Target: ribonuclease VapC from Brevundimonas; the sequence shown may be one domain of it.

Target sequence: MIVTDASALVAILLEEDEATVFAEVLADHNALLSPVGYWEACVRMRNIYGDEGVRRLDLLLQSSGVRMEPITASTTRLASEAERRFGKRTSARLNLGDCFAYALAHERSAPLLYKGDDFSETDVVSAL

Starting binder, a 72-residue minibinder and the first incumbent: SKAEKMVEIMELLKMLIKEEVPDMAKEDEEELKDIIEQLKENPTDENIRKKFDELVELMKKILKKKREREAQ

This is the structural model for those sequences.
């Protein structure tokens, strides 16, 4: 089981260089997505394609079997702690969506699938 | 299975490019279909990577042809 960040989903939909690797990892695992990650992916895709971008994202979630995992009080406390440790005031510079992706991965003891080095200064395990 | 999930993702991407470029060359449409069928026929990890890469590159080519037509 893994957690995916919005960046991996967007990379597939935009046919970025990493699309093949990310699609393969999603095909090989059961993946969870934070609702905040979904919201962030919607914003990014809507900026590019309008509402059609959100339709594409929803279809990718269906095709890949990625499940949105509800936020709990526990997840929220972990995201708050992630912001303290790795947030925008630190060298790690995680945004809101990143903190919830980290929190879900930490709560589930699962690796995180993400693009680039966004989580490289955290203790999260990469799904790559 | 991994191959089945990958086929589902590839079928989605094929559907999306056909919607975006409904007047694509018939050869390109046939090649999109063939790429997916070749993965179904040989669903190894190596072929998964290879066929997904081929699909993405063909989609980029189709989009490039569309942009070139629109720029003229």
């Amino acid at each position: 089981m893994i957690v995916t960040d919005a960046s991996a989903l967007v990379a597939i939909l935009l046919e970025e260089d990493e699309a093949t690797v990310f699609a393969e990892v999603l095909a090989d695992h059961n993946a969870l997505l934070s609702p905040v990650g979904y919201w962030e992916a919607c914003v990014r895709m809507r900026n590019i394609y309008g509402d059609e971008g959100v339709r594409r994202l929803d279809l990718l979630l269906q095709s890949s079997g990625v499940r949105m995992e509800p936020i709990t009080a526990s997840t929220t406390r972990l995201a708050s702690e992630a912001e303290r440790r790795f947030g925008k005031r630190t060298s790690a510079r995680l945004n809101l969506g990143d903190c919830f992706a980290y929190a879900l991965a930490h709560e589930r003891s699962a690796p995180l699938l993400y693009k680039g080095d966004d989580f490289s200064e955290t203790d999260v395990v990469s799904a790559l | 299975s991994k191959a089945e999930k990958m086929v589902e993702i590839m079928e989605l991407l094929k559907m999306l490019i056909k919607e975006e470029v409904p007047d694509m060359a018939k050869e390109d449409e046939e090649e999109l279909k063939d790429i997916i069928e070749q993965l179904k026929e040989n669903p190894t990890d190596e072929n998964i990577r290879k066929k997904f890469d081929e699909l993405v590159e063909l989609m980029k080519k189709i989009l490039k042809k569309k942009r070139e037509r629109e720029a003229q």

Every structure, contact and ranking below is computed; no laboratory measurement of affinity supports any of them.

## Candidate 1: Ile9Thr, Glu20Ile, Arg49Gln, Asp53Asn

Problem: Two replacements fall on the binder's helix 1 (Ile9Thr, Glu20Ile) and two on its helix 3 (Arg49Gln, Asp53Asn). How does the set rank against the starting design?

Solution: It is predicted to be strongly deleterious, and the incumbent stays. In the incumbent, Ile9 packs against the target's Leu60, Ser63 and Ser64, Glu20 pairs with Arg56, Arg49 pairs with Glu24, and Asp53 hydrogen-bonds to Thr20. None of the four new side chains is placed reliably. A likely factor is lost charge, since two salt bridges have no charged partner left on the binder, but the four changes cannot be separated.

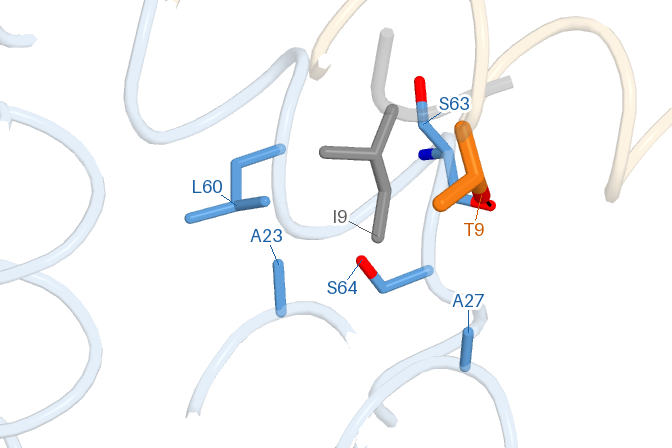
Ile9Thr beside the target's Ala23, Ala27, Leu60, Ser63 and Ser64, with the old side chain in gray, the new one in orange and the target in blue. The close-ups each come from a single predicted structure, whose polar contacts are dashed; some don't hold up in repeat predictions, and the text doesn't count them.

## Candidate 2: Glu19Gln, Phe52Tyr

Problem: Glu19 on helix 1 loses its charge, and Phe52 on helix 3 gains a hydroxyl. Can the interface absorb two such modest changes?

Solution: This candidate ranks far lower in the predictions, so the incumbent is kept. Glu19 forms a salt bridge with the target's Arg55, though it also sits near the like-charged Glu52; Gln19 keeps only a hydrogen bond to Arg55. Tyr52 still packs on Ala19, Thr20 and Ala23, just as Phe52 does. The weaker pairing at Arg55 may contribute, but the contacts do not account for so large a drop.

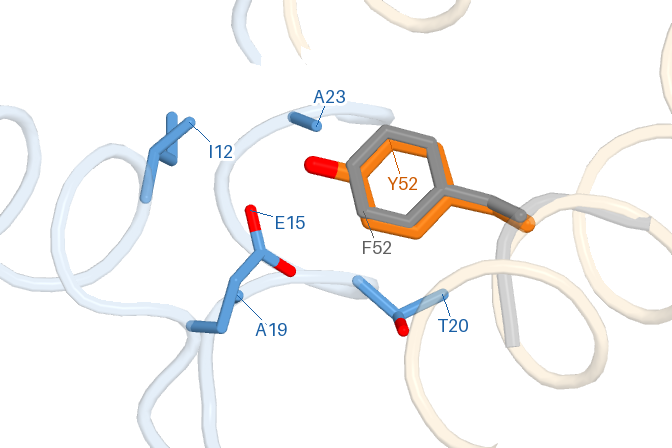
Phe52Tyr near the target's Ile12, Glu15, Ala19, Thr20 and Ala23.

## Candidate 3: Lys2Arg, Lys5Phe, Arg49Leu, Phe52His

Problem: Lys2Arg preserves a positive charge and Lys5Phe removes one, both on helix 1. On helix 3, Arg49Leu removes another, and Phe52His swaps one ring for a more polar one. What is the combined effect?

Solution: Strongly deleterious, by prediction; nothing is carried forward. The incumbent's Lys2 pairs with the target's Glu24 and Asp28, Lys5 packs on Ala27 and hydrogen-bonds to the backbone of His29, Arg49 pairs with Glu24, and Phe52 packs on Ala19, Thr20 and Ala23. The model cannot settle any of the replacements. Losing positive charge near acidic Glu24 is a plausible part of the cost.

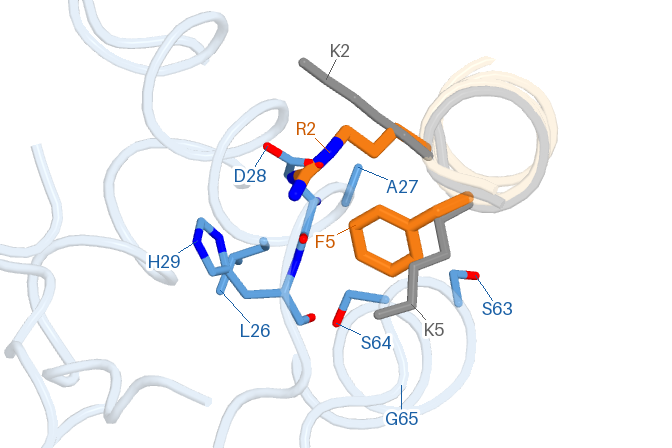
Lys5Phe and Lys2Arg, laid onto the earlier design's pose, near the target's Leu26, Ala27, Asp28, His29, Ser63, Ser64 and Gly65.

## Candidate 4: Leu12Ala, Asp45Val, Phe52Ile, Lys60Arg

Problem: Leu12 on helix 1 is cut back to alanine. On helix 3, Asp45 becomes valine, Phe52 becomes isoleucine and Lys60 becomes arginine. Does this mixture improve the starting design?

Solution: No: it ranks far lower in the predictions, and the incumbent remains. Ala12 holds on to the target's Leu59 but gives up Leu60 and Ser63, while Ile52 keeps Thr20 and Ala23 but loses Ala19. Asp45 has almost no contact to lose. Arg60 trades packing on Glu15 for hydrogen bonds to the backbone of Glu15 and Glu16. Elsewhere, Asp53 loses its hydrogen bond to Thr20 and Val56 its packing on Glu15. Reduced apolar contact may matter, though no single replacement can be blamed.

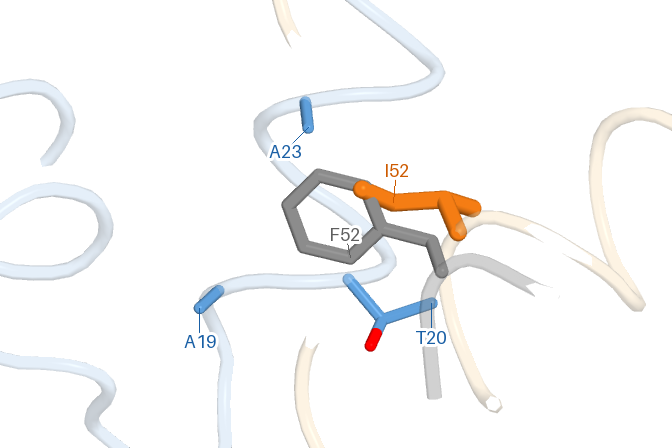
Phe52Ile against the target's Ala19, Thr20 and Ala23.

## Candidate 5: Phe52Asn, Lys60Arg

Problem: Both replacements are on helix 3. Phe52 becomes a small polar asparagine, and Lys60 becomes arginine. Can new polar contacts make up for a lost ring?

Solution: The pair is predicted to be strongly deleterious, and the incumbent holds. Asn52 hydrogen-bonds to the backbone of the target's Thr20 but no longer packs on Ala19 or Ala23. Arg60 gains a salt bridge with Asp17 and a hydrogen bond to the backbone of Glu16, while Asp53 and Val56 lose packing. The likeliest reason is that a small polar group is a poor substitute for a large apolar ring beside two alanines.

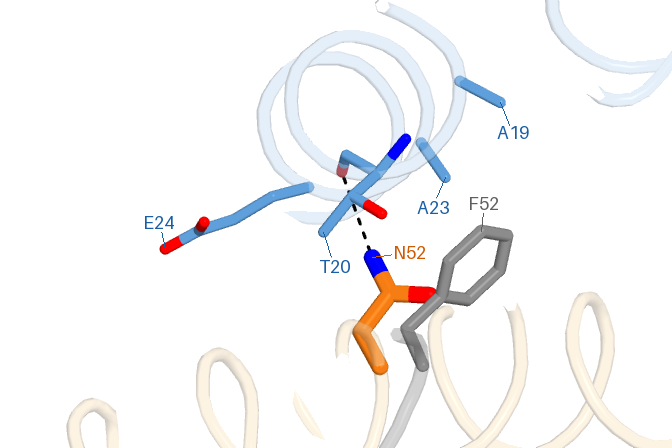
Phe52Asn near the target's Ala19, Thr20, Ala23 and Glu24.

## Candidate 6: Glu8Ser, Leu12Ala

Problem: Two helix 1 side chains shrink. Glu8 becomes serine, and Leu12 becomes alanine, a change already seen in other company. Where does this candidate land?

Solution: It ranks higher in the predictions and becomes the new incumbent, carrying both replacements forward. Glu8 only packs on the target's Ser63; Ser8 does that and also hydrogen-bonds to the Ser63 backbone. Ala12 keeps Leu59 alone, Leu16 gains packing on Leu59, and Ile9 loses Ser63. A small polar residue may simply suit the spot beside Ser63, but the pair is never split.

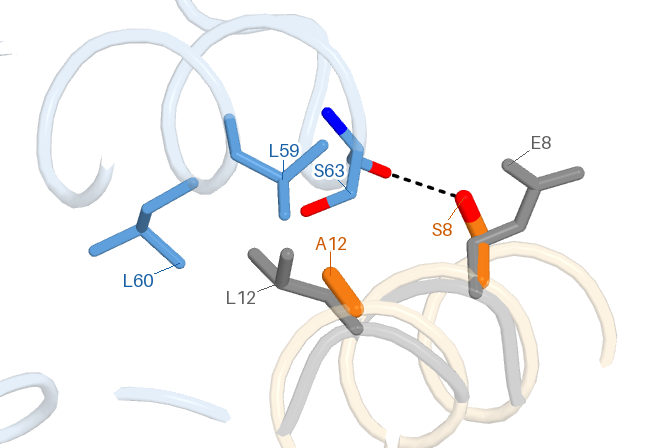
Leu12Ala and Glu8Ser beside the target's Leu59, Leu60 and Ser63.

## Candidate 7: Val56Ile, Met59Ile

Problem: Two apolar side chains on helix 3 both become isoleucine. Val56 grows slightly, and Met59 exchanges a flexible chain for a branched one. Does the ranking move?

Solution: The pair is predicted to be beneficial, and both isoleucines join the incumbent. Before and after, positions 56 and 59 pack on the target's Glu15, so the listed contacts do not explain the gain.

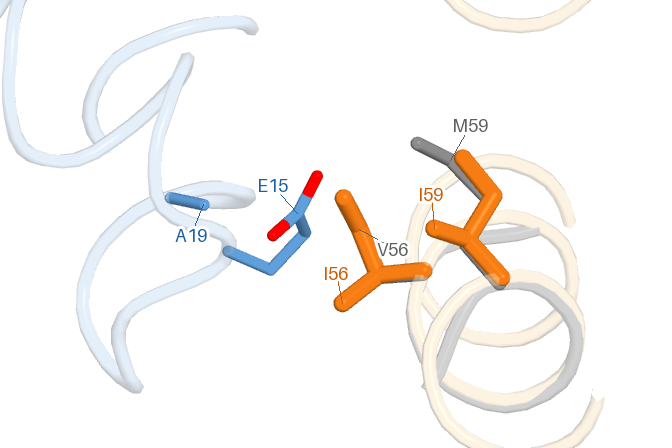
Val56Ile and Met59Ile near the target's Glu15 and Ala19.

## Candidate 8: Lys5Met, Ile9Phe, Glu19Lys, Leu63Arg

Problem: Helix 1 takes three replacements: Lys5Met removes a charge, Ile9Phe adds a ring and Glu19Lys reverses a charge. Leu63Arg adds a charge on helix 3. How does the incumbent fare against this?

Solution: The incumbent ranks far higher in the predictions and stays. Its Lys5 hydrogen-bonds to the backbone of the target's Leu26 and His29, Ile9 packs on Ser64, Glu19 pairs with Arg55, and Leu63 makes only slight contact with Glu15. All four new side chains lack a dependable position. Lys19 would put like charges together near Arg55, a reasonable suspect among several.

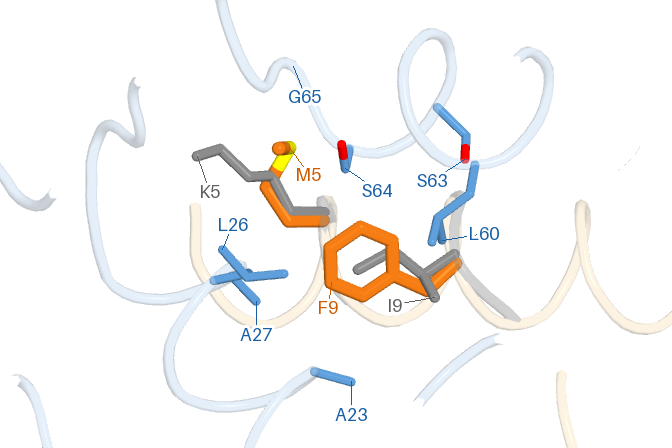
Lys5Met and Ile9Phe near the target's Ala23, Leu26, Ala27, Leu60, Ser63, Ser64 and Gly65.

## Candidate 9: Met6Gln, Ile59Met

Problem: On helix 1, apolar Met6 becomes polar glutamine. On helix 3, Ile59 returns to the methionine of the starting design. What follows?

Solution: A far lower predicted rank follows, and the incumbent is unchanged. Met6 packs on the target's Ala23, Glu24 and Ala27, and Ile59 on Glu15; neither new side chain is modelled with confidence. Polar glutamine probably fits poorly beside the two alanines, although Ile59Met is also present.

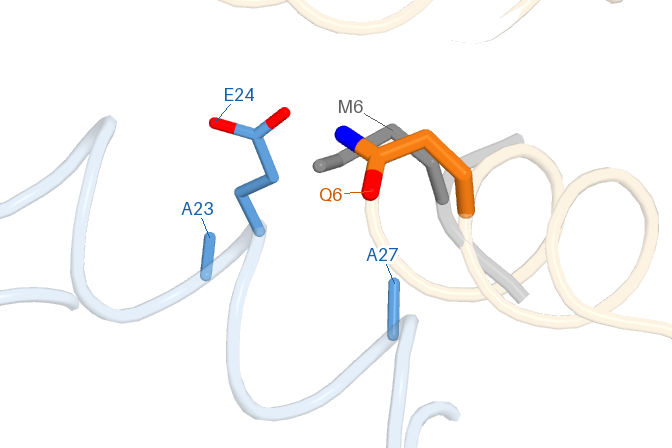
Met6Gln beside the target's Ala23, Glu24 and Ala27.

## Candidate 10: Lys5Ala, Asp53Leu

Problem: Lys5 on helix 1 is trimmed to alanine, and Asp53 on helix 3 becomes apolar leucine. Are their polar groups needed?

Solution: The predictions suggest so: the pair is strongly deleterious, and the incumbent stays. Lys5 hydrogen-bonds to the backbone of the target's Leu26 and His29, and Asp53 to Thr20. Neither Ala5 nor Leu53 can make such bonds through its side chain, which is the probable cost, though the two losses are not separated.

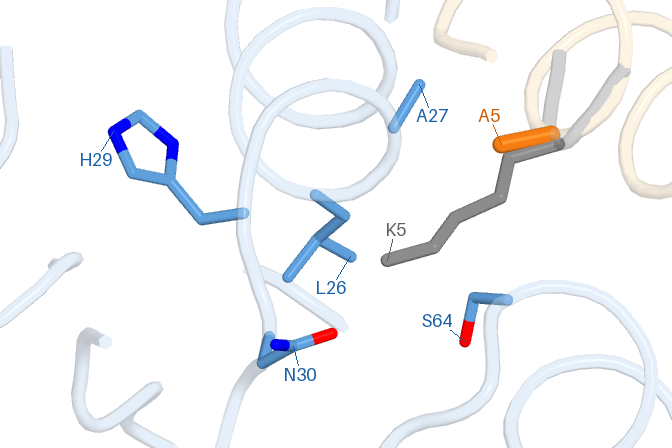
Lys5Ala, laid onto the earlier design's pose, near the target's Leu26, Ala27, His29, Asn30 and Ser64.

## Candidate 11: Lys2Glu, Glu20Asp, Ile48Gln, Arg49Gly

Problem: On helix 1, Lys2Glu reverses a charge and Glu20Asp shortens an acid. On helix 3, Ile48 becomes polar and Arg49 loses its side chain. Does the set help?

Solution: It ranks lower in the predictions, plainly but not drastically, and is not adopted. Lys2 pairs with the target's Glu24 and Asp28, whereas Glu2 sits near Asp28 with the same charge. Asp20 keeps the salt bridge with Arg56. Position 48 makes only marginal contact either way, and Gly49 retains just a backbone hydrogen bond to Glu24. Less positive charge near the target's acids is the likely reason.

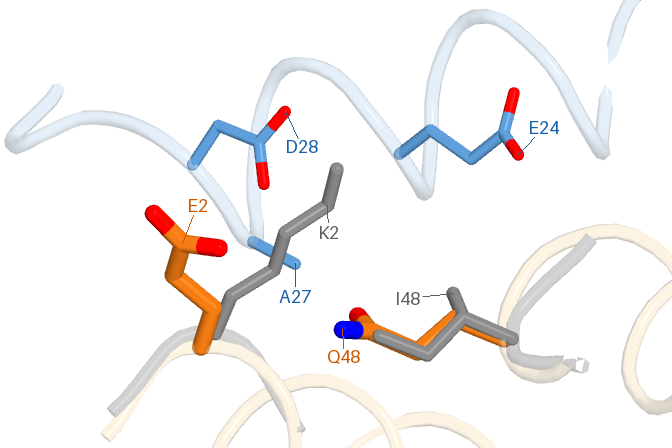
Lys2Glu and Ile48Gln near the target's Glu24, Ala27 and Asp28.

## Candidate 12: Lys5Glu, Ser8Gln, Glu19Asp, Leu63Phe

Problem: Helix 1 takes a charge reversal (Lys5Glu), a longer polar chain (Ser8Gln) and a shorter acid (Glu19Asp). Helix 3 takes Leu63Phe. Does the incumbent survive?

Solution: It does, as the candidate is predicted to be strongly deleterious. At stake are Lys5's hydrogen bonds to the backbone of the target's Leu26 and His29, Ser8's to that of Ser63, and Glu19's salt bridge with Arg55. The model leaves all four replacements unresolved, so the contacts cannot show which one matters most.

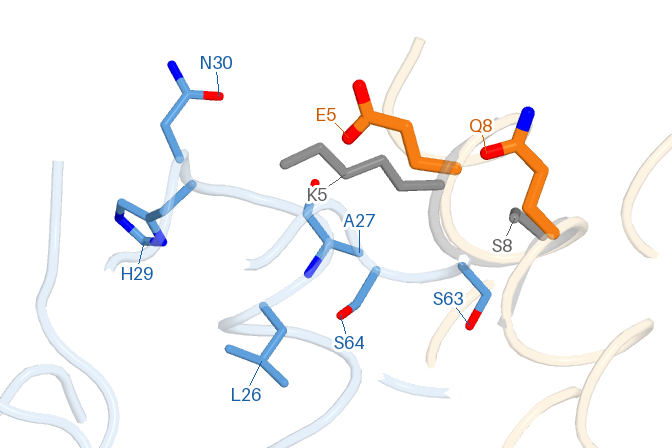
Lys5Glu and Ser8Gln, laid onto the earlier design's pose, near the target's Leu26, Ala27, His29, Asn30, Ser63 and Ser64.

## Candidate 13: Met6Asn, Glu20Ala

Problem: Both replacements are on helix 1. Met6 becomes short, polar asparagine, and Glu20 loses its acid. Is either side chain dispensable?

Solution: Not both together, it seems: the candidate ranks far lower in the predictions, and the incumbent stands. Met6 packs on the target's Ala23, Glu24 and Ala27, and Glu20 pairs with Arg56. Neither new residue has a trustworthy placement. Alanine cannot pair with Arg56, so lost charge is one plausible cause.

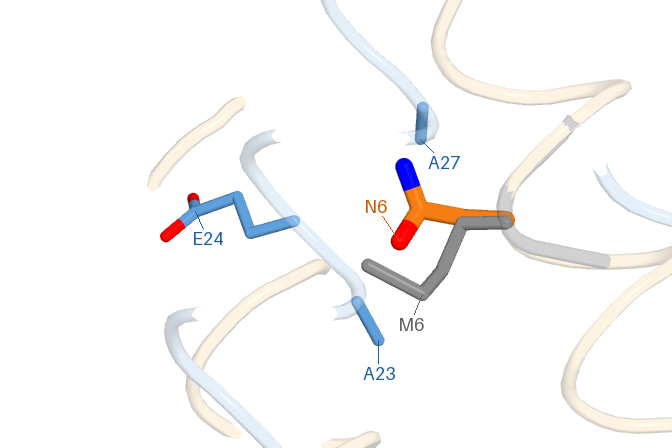
Met6Asn beside the target's Ala23, Glu24 and Ala27.

## Candidate 14: Lys5Gln, Phe52Ser

Problem: Lys5 on helix 1 becomes neutral glutamine, and Phe52 on helix 3 becomes small serine. Can the binder make do with these?

Solution: The change is predicted to be strongly deleterious and is dropped. Gln5 finds new partners, hydrogen-bonding to the backbone of the target's Ser63 and Ser64, but gives up Leu26 and His29. Ser52 merely grazes Thr20, where Phe52 packs on Ala19, Thr20 and Ala23. The lost bulk at 52 is a likely contributor.

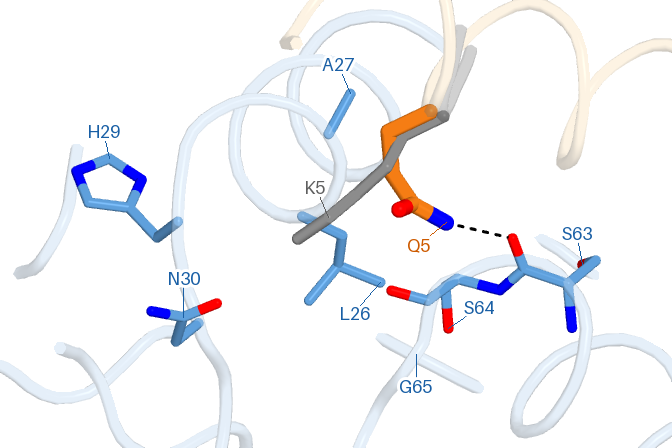
Lys5Gln near the target's Leu26, Ala27, His29, Asn30, Ser63, Ser64 and Gly65.

## Candidate 15: Ile9Met, Asp53Ser, Lys60Arg, Leu63Lys

Problem: Ile9 on helix 1 becomes flexible methionine. On helix 3, Asp53 becomes serine, Lys60 arginine and Leu63 lysine. What does this set do?

Solution: It ranks higher in the predictions, and all four replacements enter the new incumbent. Met9 packs on the target's Ala23, Ala27, Leu60, Ser63 and Ser64, where Ile9 reaches only Ser64. Ser53 keeps the hydrogen bond to Thr20. Arg60 adds a salt bridge with Asp17, and Lys63 forms one with Glu15 and a hydrogen bond to Tyr49, despite lying near like-charged Arg56. Wider apolar contact and better charge pairing plausibly help, in unknown shares.

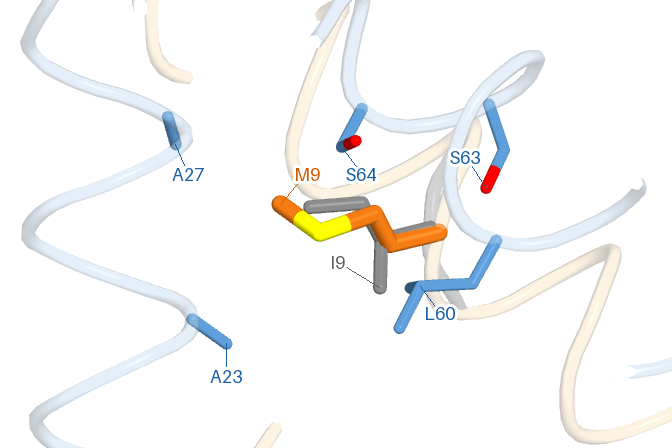
Ile9Met among the target's Ala23, Ala27, Leu60, Ser63 and Ser64.

## Candidate 16: Met9Tyr, Ser53Gln

Problem: Met9 on helix 1 becomes a bulky aromatic tyrosine, and Ser53 on helix 3 becomes longer glutamine. Is there room for more?

Solution: The candidate ranks far lower in the predictions, and the incumbent stays. Tyr9 packs on the target's Ile12, Leu60 and Ser63 but loses Ala23, Ala27 and Ser64. Around it, Ser8 loses its hydrogen bond to the Ser63 backbone and Ala12 its packing on Leu59. Gln53 still hydrogen-bonds to Thr20. The rigid ring may be too bulky here, though the pair is not separated.

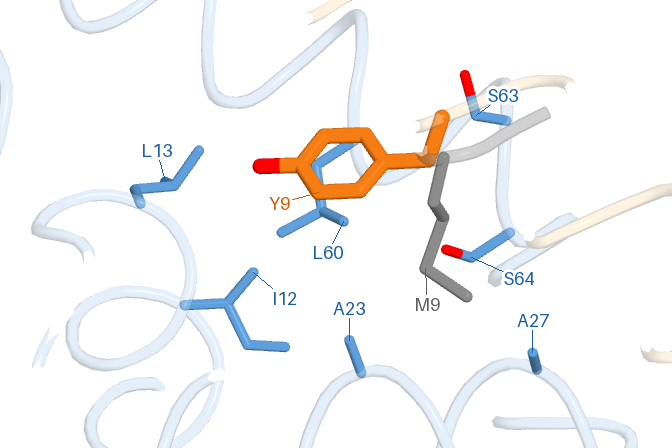
Met9Tyr near the target's Ile12, Leu13, Ala23, Ala27, Leu60, Ser63 and Ser64.

The overall best is therefore the design carrying Glu8Ser, Ile9Met, Leu12Ala, Asp53Ser, Val56Ile, Met59Ile, Lys60Arg and Leu63Lys, predicted to rank far above the start: SKAEKMVSMMEALKMLIKEEVPDMAKEDEEELKDIIEQLKENPTDENIRKKFSELIELIRKIKKKKREREAQ

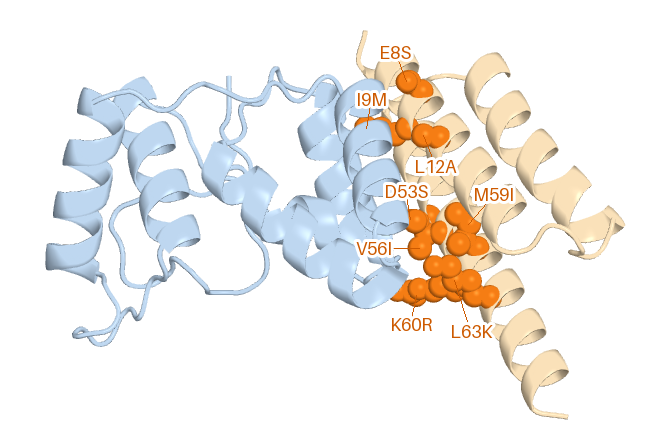
The whole final complex, target in pale blue and binder in pale orange, with the side chains that differ from the start as orange spheres.

## What this target wants from a binder

The predictions favor an apolar strip flanked by well-matched charges. Phe52 and Met6 cover the target's Ala19, Ala23 and Ala27 region. Every replacement tried at either position falls in a far lower-ranked candidate, even Phe52Tyr, which keeps its contacts; but none is tested alone. Position 9 seems to want a flexible apolar chain: methionine sits in the best design, while threonine, phenylalanine and tyrosine appear only in losing sets.

Around that strip, charge should oppose charge. Lys2 and Arg49 face acidic Glu24, Glu19 faces Arg55, and Glu20 faces Arg56. Arg60 and Lys63 answer Asp17 and Glu15, although Lys60Arg also appears in two losing sets and Leu63Arg in another. Lys5, which hydrogen-bonds to the target's backbone near His29, is best left alone, since five different substitutes all sit in far lower-ranked candidates.

Small residues are favored at 8 and 12, a hydrogen-bonding serine at 53, and isoleucine at 56 and 59. What to avoid is reversed or missing charge beside the target's charged residues, and polar or shrunken side chains at 6 and 52. Because the replacements always come in groups, these remain leanings of the predictions, not isolated effects.